Biochemist: The site on this SsrA-binding protein from the Microgenomates group mixes charged and polar side chains with a few hydrophobic ones, spread over strands and loops. How does an antibody Fv cover the greasy parts while satisfying polar groups that must give up water?

The target sequence: MKLVNDKAKFNYELGERIEAGIVLIGPEVKSAKLGQVDMSNAHVRTQNSKFKGQSELWVVGMQIFPYKHADNTKYDPQRSRKLLLSQKEILAILNQMKQSRRMLVPTAMYTKEGLIKLEIAMARGKKKYEKRESIKKRDAERESRRV

The starting Fv, numbered sequentially along each chain: VH: DVQLQESGPSLVKPSQTLSLTCSVTGDPDPDSYHSWIRKFPGNRLEYMGFVFSEGVTNYNPSLKSRISITRDTSKNQYYLDLNSVTTEDTATYYCANKGMAYWGQGTLVTVSA VL: DIVLTQSPATLSVTPGNSVSLSCRASQSVNQFLHWYQQKSHESPRLLIKYVSMRMSGIPSRFSGSGSGTDFTLSINSVETEDFGMYFCQQTKGSNWTFGGGTKLEIK

Computed backbone of the complex, before any changes:
Amino acid sequence: MKLVNDKAKFNYELGERIEAGIVLIGPEVKSAKLGQVDMSNAHVRTQNSKFKGQSELWVVGMQIFPYKHADNTKYDPQRSRKLLLSQKEILAILNQMKQSRRMLVPTAMYTKEGLIKLEIAMARGKKKYEKRESIKKRDAERESRRV
Amino acid sequence: DVQLQESGPSLVKPSQTLSLTCSVTGDPDPDSYHSWIRKFPGNRLEYMGFVFSEGVTNYNPSLKSRISITRDTSKNQYYLDLNSVTTEDTATYYCANKGMAYWGQGTLVTVSA
Amino acid sequence: DIVLTQSPATLSVTPGNSVSLSCRASQSVNQFLHWYQQKSHESPRLLIKYVSMRMSGIPSRFSGSGSGTDFTLSINSVETEDFGMYFCQQTKGSNWTFGGGTKLEIK
């Protein structure tokens, strides 16, 4: 299963893709495998760890639909989820974000060897002109596919 | 136990900028986004946009050329600026957070000469 | 834009009876659909999120169902405190929209 964040490609100029693990609870894994995820308004936030000098990456604003066969009484579909990366990788990302003043967004979610992975990328907002050209390209691609 | 309160002018002249403040008290979810919603005469609701604490925003496309949503995390305040208002922007304005589970009481803003 | 069409616009009911309120989306919103109540001179109150997740403190007589494009809010045995406006909202994608509302009033 692979879920793509098409809105990220439309809204942002995207850089290098980075694969991360993601901390999910069991019901969320089931919902994700059913495609019940929306990443359209999601981004990745940095956070200082409880351990001095360490940082964490968290995806925020991602919705995972509550799995119907689970107890959802206290479940928050929009809860923040910790990303799994080495501290070396996190530090490299943080340095790139600081230097370029770019944000980090999820671009895809997929299964790899039974585990859920989240692909993330550096992102810069597109100008209005760039969005108009992206719309024209996407519409043309959709038209050719229908033929 | 989160409480939100909108504040700002109740009357704005056409072509001016409508500026509102949402003050948040309590222990808000640190990963919550903060939304602005308005209700027009006739009971139509419109989602305006949101901001995360780190400043990442999303705006209703119909407002995108005129809207700015910002924050000051040290004051736990969130701001709406809507430029170039017309009488069609007359509405009750609400702020909300935590998946829109918590709402302010709303503030009526009238746009008239 | 995803348009949410609520019907009926007004629903008159005698307290004690049950009602169903409809929300139809112009395209699939998957299950990212929520219900709000707004009484006169009050702020909206989130009743149900993600189709069927009743918020804490919301009476069990409120329930939601549906998927894709067709959604229903059901109120079993309407009480006098339930009269007011009801709105659906979708949060699929980046442009979140509300339905036009259903007014629930005493018959």
């Amino acid at each position: 299963m692979k879920l793509v964040n098409d809105k990220a490609k439309f809204n942002y100029e995207l850089g290098e893709r980075i694969e991360a693990g993601i901390v999910l609870i069991g019901p969320e894994v089931k919902s994700a495998k059913l495609g019940q995820v929306d990443m359209s308004n999601a981004h990745v936030r940095t956070q200082n760890s409880k351990f001095k000098g360490q940082s964490e990456l968290w995806v925020v604003g991602m919705q995972i639909f509550p799995y119907k066969h689970a107890d959802n009484t206290k479940y928050d579909p929009q809860r923040s989820r910790k990303l799994l990366l080495s501290q070396k990788e996190i530090l490299a990302i943080l340095n790139q974000m600081k230097q370029s003043r770019r944000m980090l967004v999820p671009t895809a979610m997929y299964t790899k060897e039974g585990l859920i992975k989240l692909e993330i990328a550096m992102a810069r907002g597109k100008k209005k002109y760039e969005k108009r050209e992206s719309i024209k390209k996407r519409d043309a691609e959709r038209e050719s596919r229908r033929v | 136990d989160v409480q939100l309160q909108e504040s700002g002018p109740s009357l704005v002249k056409p072509s001016q900028t409508l500026s509102l403040t949402c003050s948040v008290t309590g222990d808000p979810d640190p990963d919550s986004y903060h939304s602005w919603i308005r209700k027009f005469p006739g009971n139509r609701l419109e989602y305006m946009g949101f901001v995360f604490s780190e400043g990442v925003t999303n705006y209703n496309p119909s407002l995108k050329s005129r809207i700015s949503i910002t924050r000051d995390t040290s004051k736990n305040q969130y701001y709406l600026d809507l430029n170039s208002v017309t009488t069609e922007d007359t509405a009750t304005y609400y702020c909300a957070n935590k998946g829109m589970a918590y709402w302010g009481q709303g503030t009526l803003v009238t746009v008239s000469a | 834009d995803i348009v949410l069409t609520q019907s009926p616009a007004t629903l008159s009911v005698t307290p004690g009876n049950s009602v169903s309120l409809s929300c139809r989306a112009s395209q699939s919103v998957n299950q990212f659909l929520h219900w709000y109540q707004q009484k006169s001179h009050e702020s909206p109150r989130l009743l149900i999120k993600y189709v069927s997740m009743r918020m804490s403190g919301i009476p069990s007589r409120f329930s939601g169902s549906g998927s894709g494009t067709d959604f229903t809010l059901s109120i079993n045995s309407v009480e006098t405190e339930d009269f007011g406006m009801y709105f659906c909202q979708q949060t699929k994608g980046s442009n979140w929209t509300f339905g036009g509302g259903t007014k629930l009033e005493i018959k």

Structural biologist: The structures and binding effects here are all computed predictions, not experimental findings. At the start, the heavy chain faces the target's strand residues H43, R45 and V60, while the light chain covers loop residues including D38, Q63, F65 and P66. Each variant is compared with the template, the best design so far.

Biochemist: What does heavy Y33N/light G93L do to binding?

Structural biologist: It weakens predicted binding greatly. In the template, heavy Y33 in CDR-H1 hydrogen-bonds to target Q78, and the backbone of light G93 in CDR-L3 bonds to target D38 and N41. The variant has no reliable placement. Asparagine may be too short or leucine too bulky, but this pair cannot separate the two.

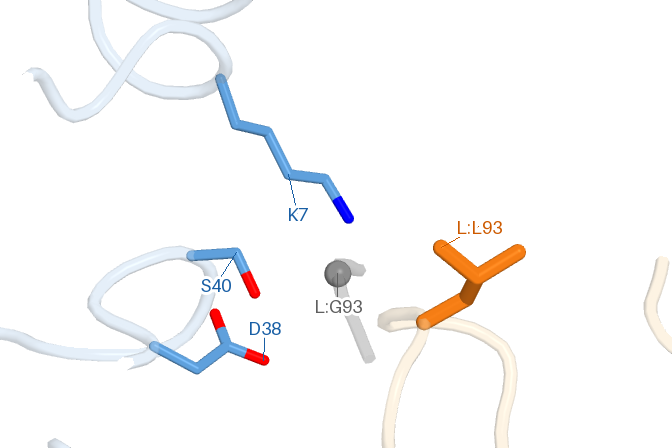
Light G93L beside target K7, D38 and S40, with the old side chain gray, the new one orange and target residues blue. These views use one predicted model apiece and draw its polar contacts as dashes; some don't hold up in repeat predictions, and the text doesn't count them.

Biochemist: Is heavy F52M/E54T better, worse or the same?

Structural biologist: Better in the prediction, so it becomes the template. In CDR-H2, methionine keeps the phenylalanine's contacts with target H43 and V60 but loses G61. Threonine keeps the glutamate's hydrogen bond to H43 without carrying a charge. The pose shifts, and light T91 loses a bond to target Q63. These contacts don't explain the gain, and neither mutation can claim it alone.

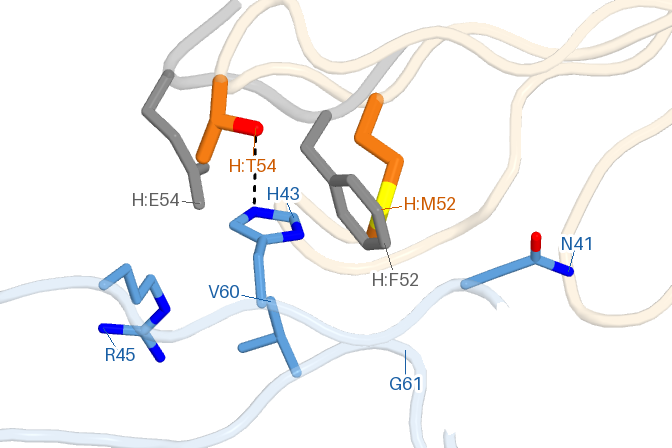
Heavy F52M/E54T with target H43, V60 and G61.

Biochemist: Does light G93P improve or worsen binding?

Structural biologist: It worsens predicted binding sharply, leaving no dependable pose. The glycine's backbone bonds to target D38. Proline has no amide hydrogen and restricts the backbone, and either feature could disrupt that fit.

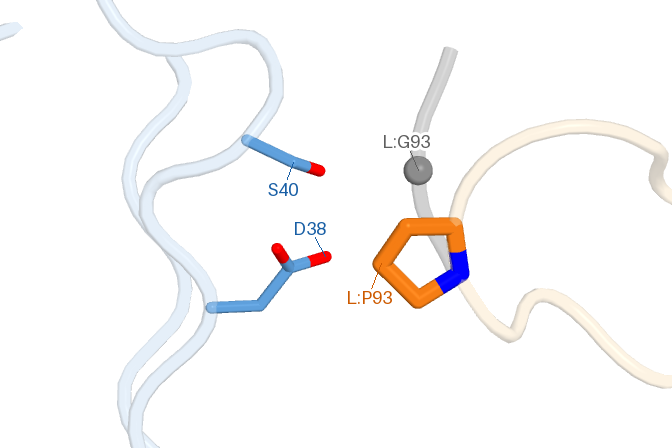
Light G93P near target D38 and S40.

Biochemist: Would heavy Y33L/T54Y be a stronger or a weaker candidate?

Structural biologist: Weaker, by the prediction. In this template, heavy Y33 lies against target N41, G61 and Q78 and bonds to the G61 backbone, whereas leucine only grazes Q78. Heavy Y54 trades the H43 bond for packing on target R45 and bonds to T46. The new contacts apparently fail to repay the losses.

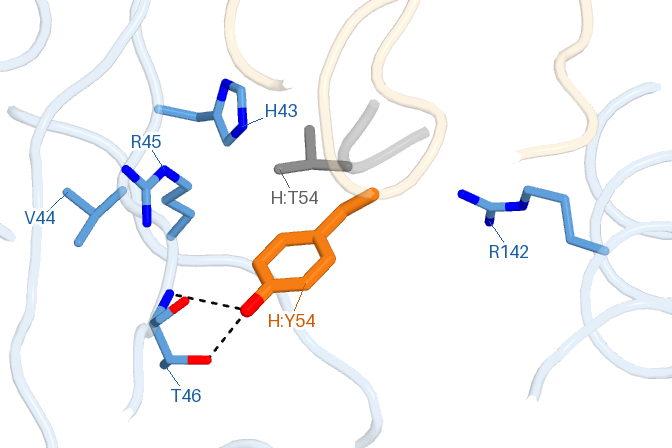
Heavy T54Y with target H43, R45 and T46.

Biochemist: What does light G93L do by itself?

Structural biologist: It weakens modelled binding drastically, with no trustworthy pose replacing the one where glycine bonds to target D38. Leucine alone is therefore enough here. Since proline also fares badly, I infer that this spot needs glycine's small size or backbone freedom.

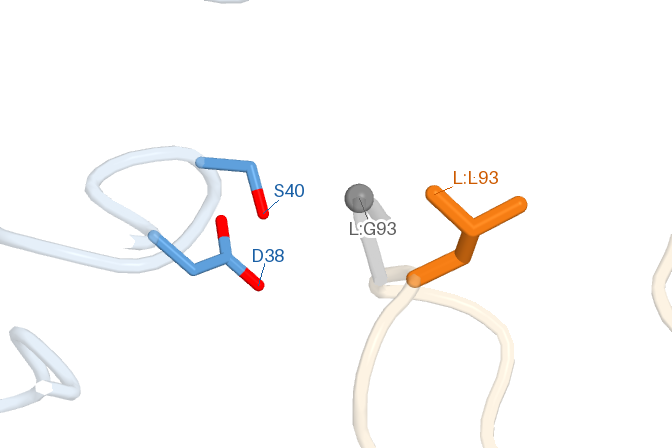
Light G93L beside target D38 and S40.

Biochemist: How does heavy S53Y/light W96F compare with the template?

Structural biologist: It is predicted to be far worse. Heavy S53 in CDR-H2 has no steady target contact, and light W96 in CDR-L3 just brushes target N41, yet the variant has no convincing pose. Those sparse contacts don't explain it, though either residue might support the loops' shape.

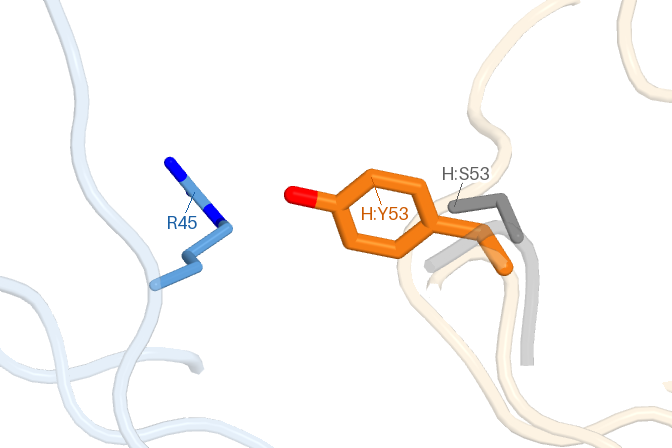
Heavy S53Y near target R45.

Biochemist: Does heavy Y33F/M52N help or hurt?

Structural biologist: It hurts predicted binding badly, and the placement becomes uncertain. Phenylalanine lacks the hydroxyl available for heavy Y33's bond to the target G61 backbone. Asparagine puts a short polar group where methionine covered target H43 and V60. Either change could be responsible.

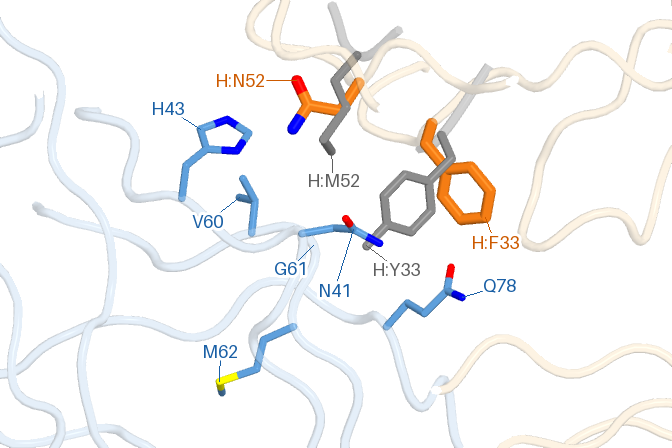
Heavy Y33F/M52N with target N41, H43, V60, G61 and Q78.

Biochemist: Is heavy V56I/light T91S a stronger or a weaker candidate?

Structural biologist: Neither; it is computed to be about equivalent, so the template stays. In CDR-H2, the longer isoleucine keeps target H43 and also reaches M103. Serine in CDR-L3 preserves the bond to target Q63, as a backbone contact might allow. Elsewhere, light M53 loses target Y75.

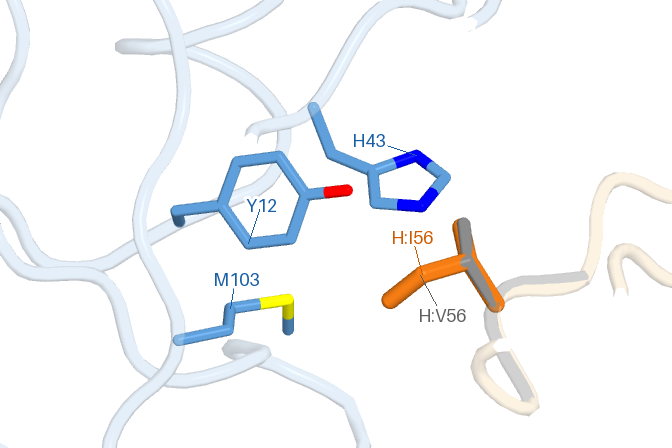
Heavy V56I with target H43 and M103.

Biochemist: What does light K92R do to binding?

Structural biologist: It strengthens predicted binding and is carried forward. Lysine and arginine at this CDR-L3 position both make only glancing contact with target D38. However, heavy T54 now rests against target R45, and light T91 regains its bond to Q63. The benefit may be indirect, through how the Fv sits.

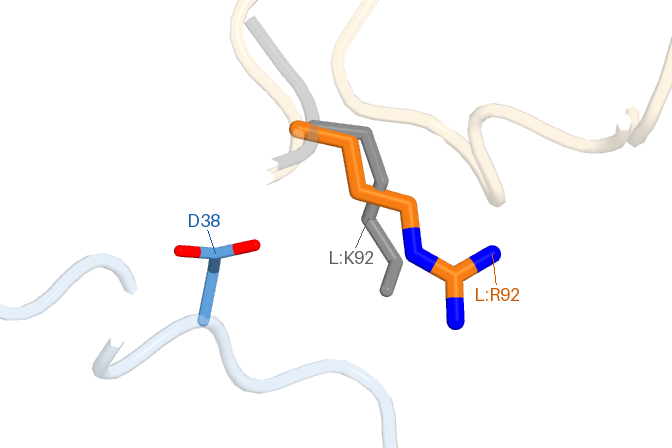
Light K92R near target D38.

Biochemist: Is light Q31G better, worse or the same?

Structural biologist: Far better in the prediction, and it becomes the template. The CDR-L1 glutamine lay against target F65, which glycine hardly reaches. The pose shifts, and neighbouring light F32 gains contact with F65. Removing a polar side chain plausibly lets the two aromatic rings meet.

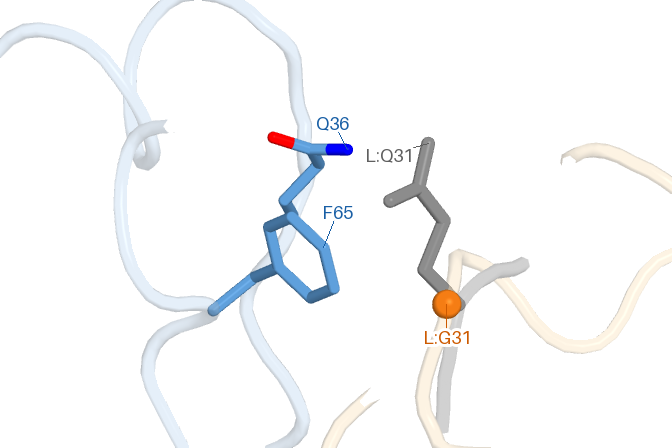
Light Q31G with target Q36 and F65.

Biochemist: Does light K49R/R92D improve or worsen binding?

Structural biologist: It worsens predicted binding severely, with no credible pose. Framework residue light K49 only skims target P77, and light R92 skims target D38. Arginine at 49 preserves the charge, while aspartate at 92 places an acid near another acid. I suspect repulsion, though the pair doesn't isolate it.

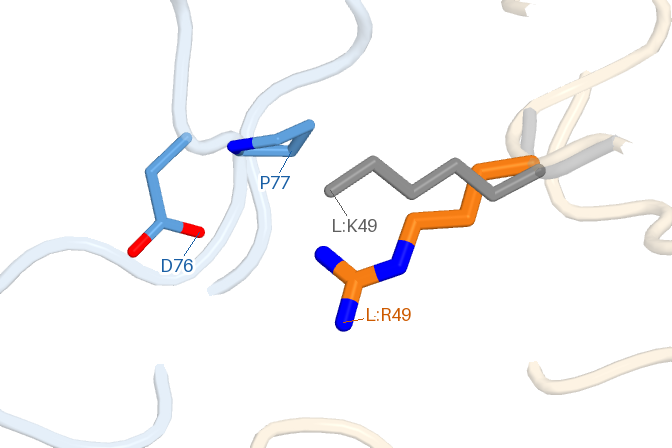
Light K49R near target D76 and P77.

Biochemist: Would heavy M52F/light S52Y be stronger or weaker?

Structural biologist: Stronger, the model suggests, and both mutations are kept. Light S52 in CDR-L2 had no steady contact. Tyrosine there lies against target F65, P66 and K68 and hydrogen-bonds to N72 and the P66 backbone, a sensible use of a ring with a polar tip. The restored heavy F52 keeps target H43 and swaps V60 for G61. As the pose shifts, light N30 bonds to the target G35 backbone and heavy Y33 loses G61. The credit cannot be divided.

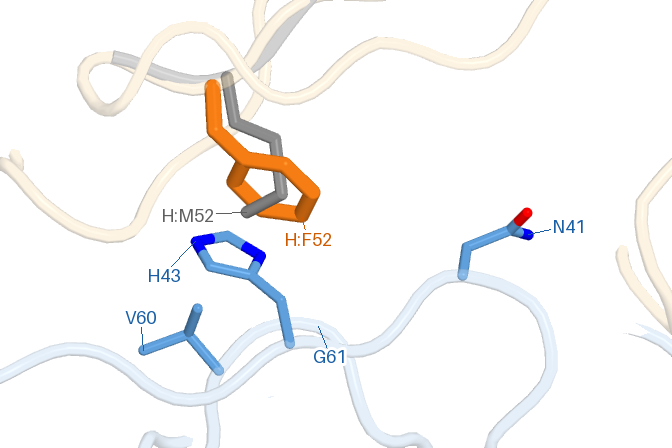
Heavy M52F with target H43, V60 and G61.

Biochemist: What does light F32Y do to binding?

Structural biologist: It weakens predicted binding. The CDR-L1 phenylalanine contacts target V37, D38, Q63 and F65. Tyrosine adds backbone hydrogen bonds at V37 and D38 but stops packing against V37. Despite small gains elsewhere, light N30, Y50 and V51 lose contacts with target G35, Q63 and F65, respectively. Accommodating the hydroxyl seems to unsettle the neighbours.

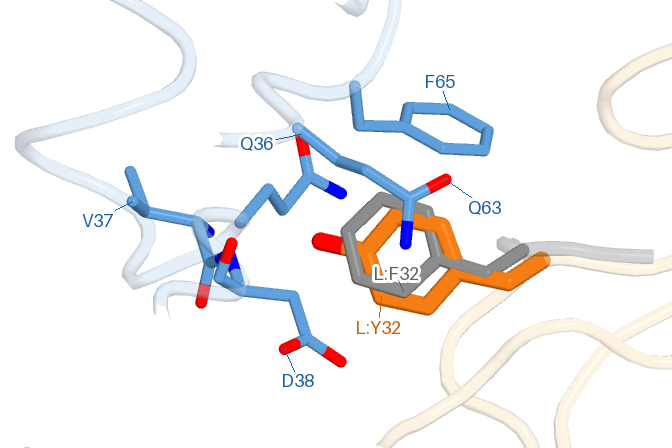
Light F32Y with target V37, D38, Q63 and F65.

Biochemist: Is heavy F50S/light Y50V better, worse or the same?

Structural biologist: Far worse, as modelled. Serine in CDR-H2 gives up the phenylalanine's contact with target N41, although heavy F52 picks it up. Valine in CDR-L2 still meets target F65, P66 and P77, but loses the tyrosine's hydrogen bonds to Q63 and Q78. Those glutamines may be left poorly satisfied, though two rings are removed together.

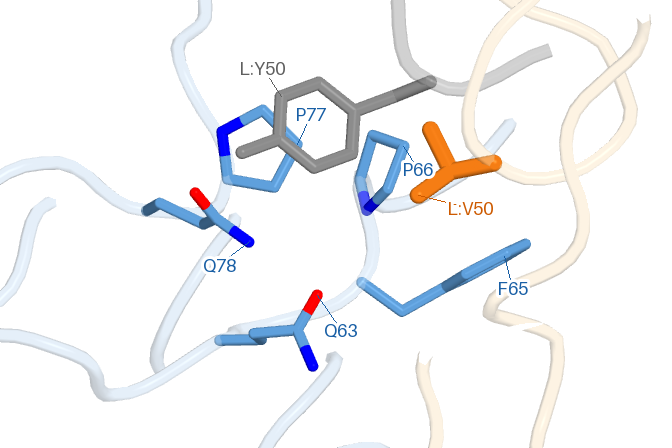
Light Y50V with target Q63, F65, P66, P77 and Q78.

Biochemist: Does heavy Y33R/light Y52S improve or worsen binding?

Structural biologist: Neither; the prediction is about neutral, and the template stands. Arginine keeps the bond to target Q78 and adds one to the G61 backbone. Serine surrenders all of light Y52's contacts, and light N30 loses its bond to target G35. Either the arginine compensates, or light Y52 matters less than its contacts suggest.

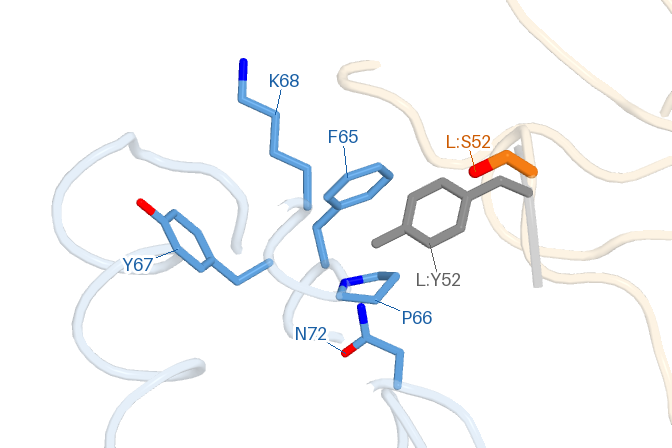
Light Y52S with target F65, P66, K68 and N72.

Biochemist: Would heavy D31N/light K49R be a stronger or a weaker candidate?

Structural biologist: It is predicted to be about equivalent and is not adopted. In CDR-H1, asparagine replaces the salt bridge to target R45 with a hydrogen bond and keeps V60 and S80. Light R49 gains a salt bridge to target D76 and a bond to Q78, while light N30 loses G35. The changes may cancel. Tolerance of R49 here also points toward light R92D as the earlier problem.

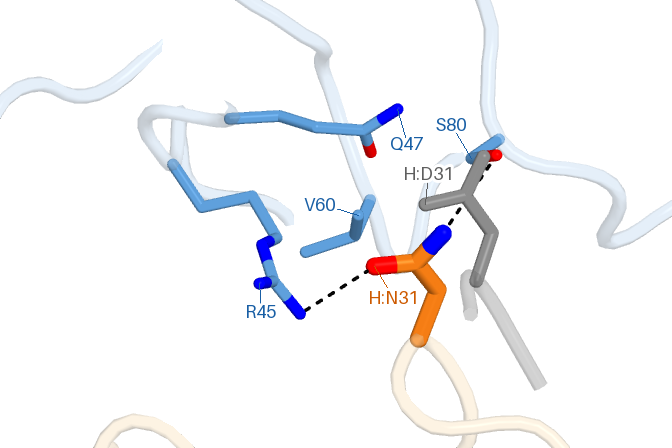
Heavy D31N with target R45, V60 and S80.

Biochemist: Which design comes out best overall?

Structural biologist: The one carrying heavy E54T and light Q31G/S52Y/K92R, with heavy F52 restored. Its predicted binding is far better than the start's, and its interface is modelled with confidence.

Its sequence: VH: DVQLQESGPSLVKPSQTLSLTCSVTGDPDPDSYHSWIRKFPGNRLEYMGFVFSTGVTNYNPSLKSRISITRDTSKNQYYLDLNSVTTEDTATYYCANKGMAYWGQGTLVTVSA VL: DIVLTQSPATLSVTPGNSVSLSCRASQSVNGFLHWYQQKSHESPRLLIKYVYMRMSGIPSRFSGSGSGTDFTLSINSVETEDFGMYFCQQTRGSNWTFGGGTKLEIK

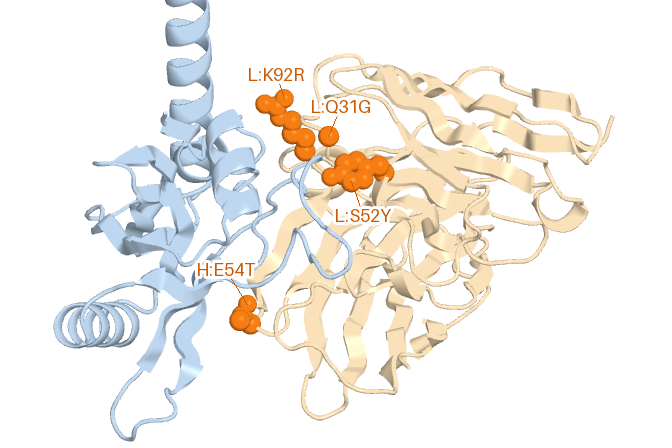
The whole final complex, with the target pale blue, the binder pale orange and side chains that differ from the start as orange spheres.

Biochemist: So what does this target want from a binder?

Structural biologist: The predictions favor aromatic cover around target F65 and P66: phenylalanine at light 32, glycine beside it at 31, and tyrosine at light 50 to bond with target Q63 and Q78. Light Y52 extends that cover, though its separate value is uncertain. Near target D38, they favor glycine at light 93 and arginine at light 92.

On the heavy side, they favor hydrophobic residues at 50, 52 and 56 against target N41, H43 and M103, with threonine at 54 bonding to H43. Heavy 31 suits a hydrogen-bond acceptor facing target R45, and heavy 33 a long donor, tyrosine or perhaps arginine, reaching Q78. Much of this rests on paired mutations.

They disfavor leucine or proline at light 93, a hydroxyl on the ring at light 32 and, less certainly, an acid at light 92 or shrinking the rings at position 50 of both chains. Extra hydrogen bonds appear to be a poor bargain when they disturb the surrounding packing.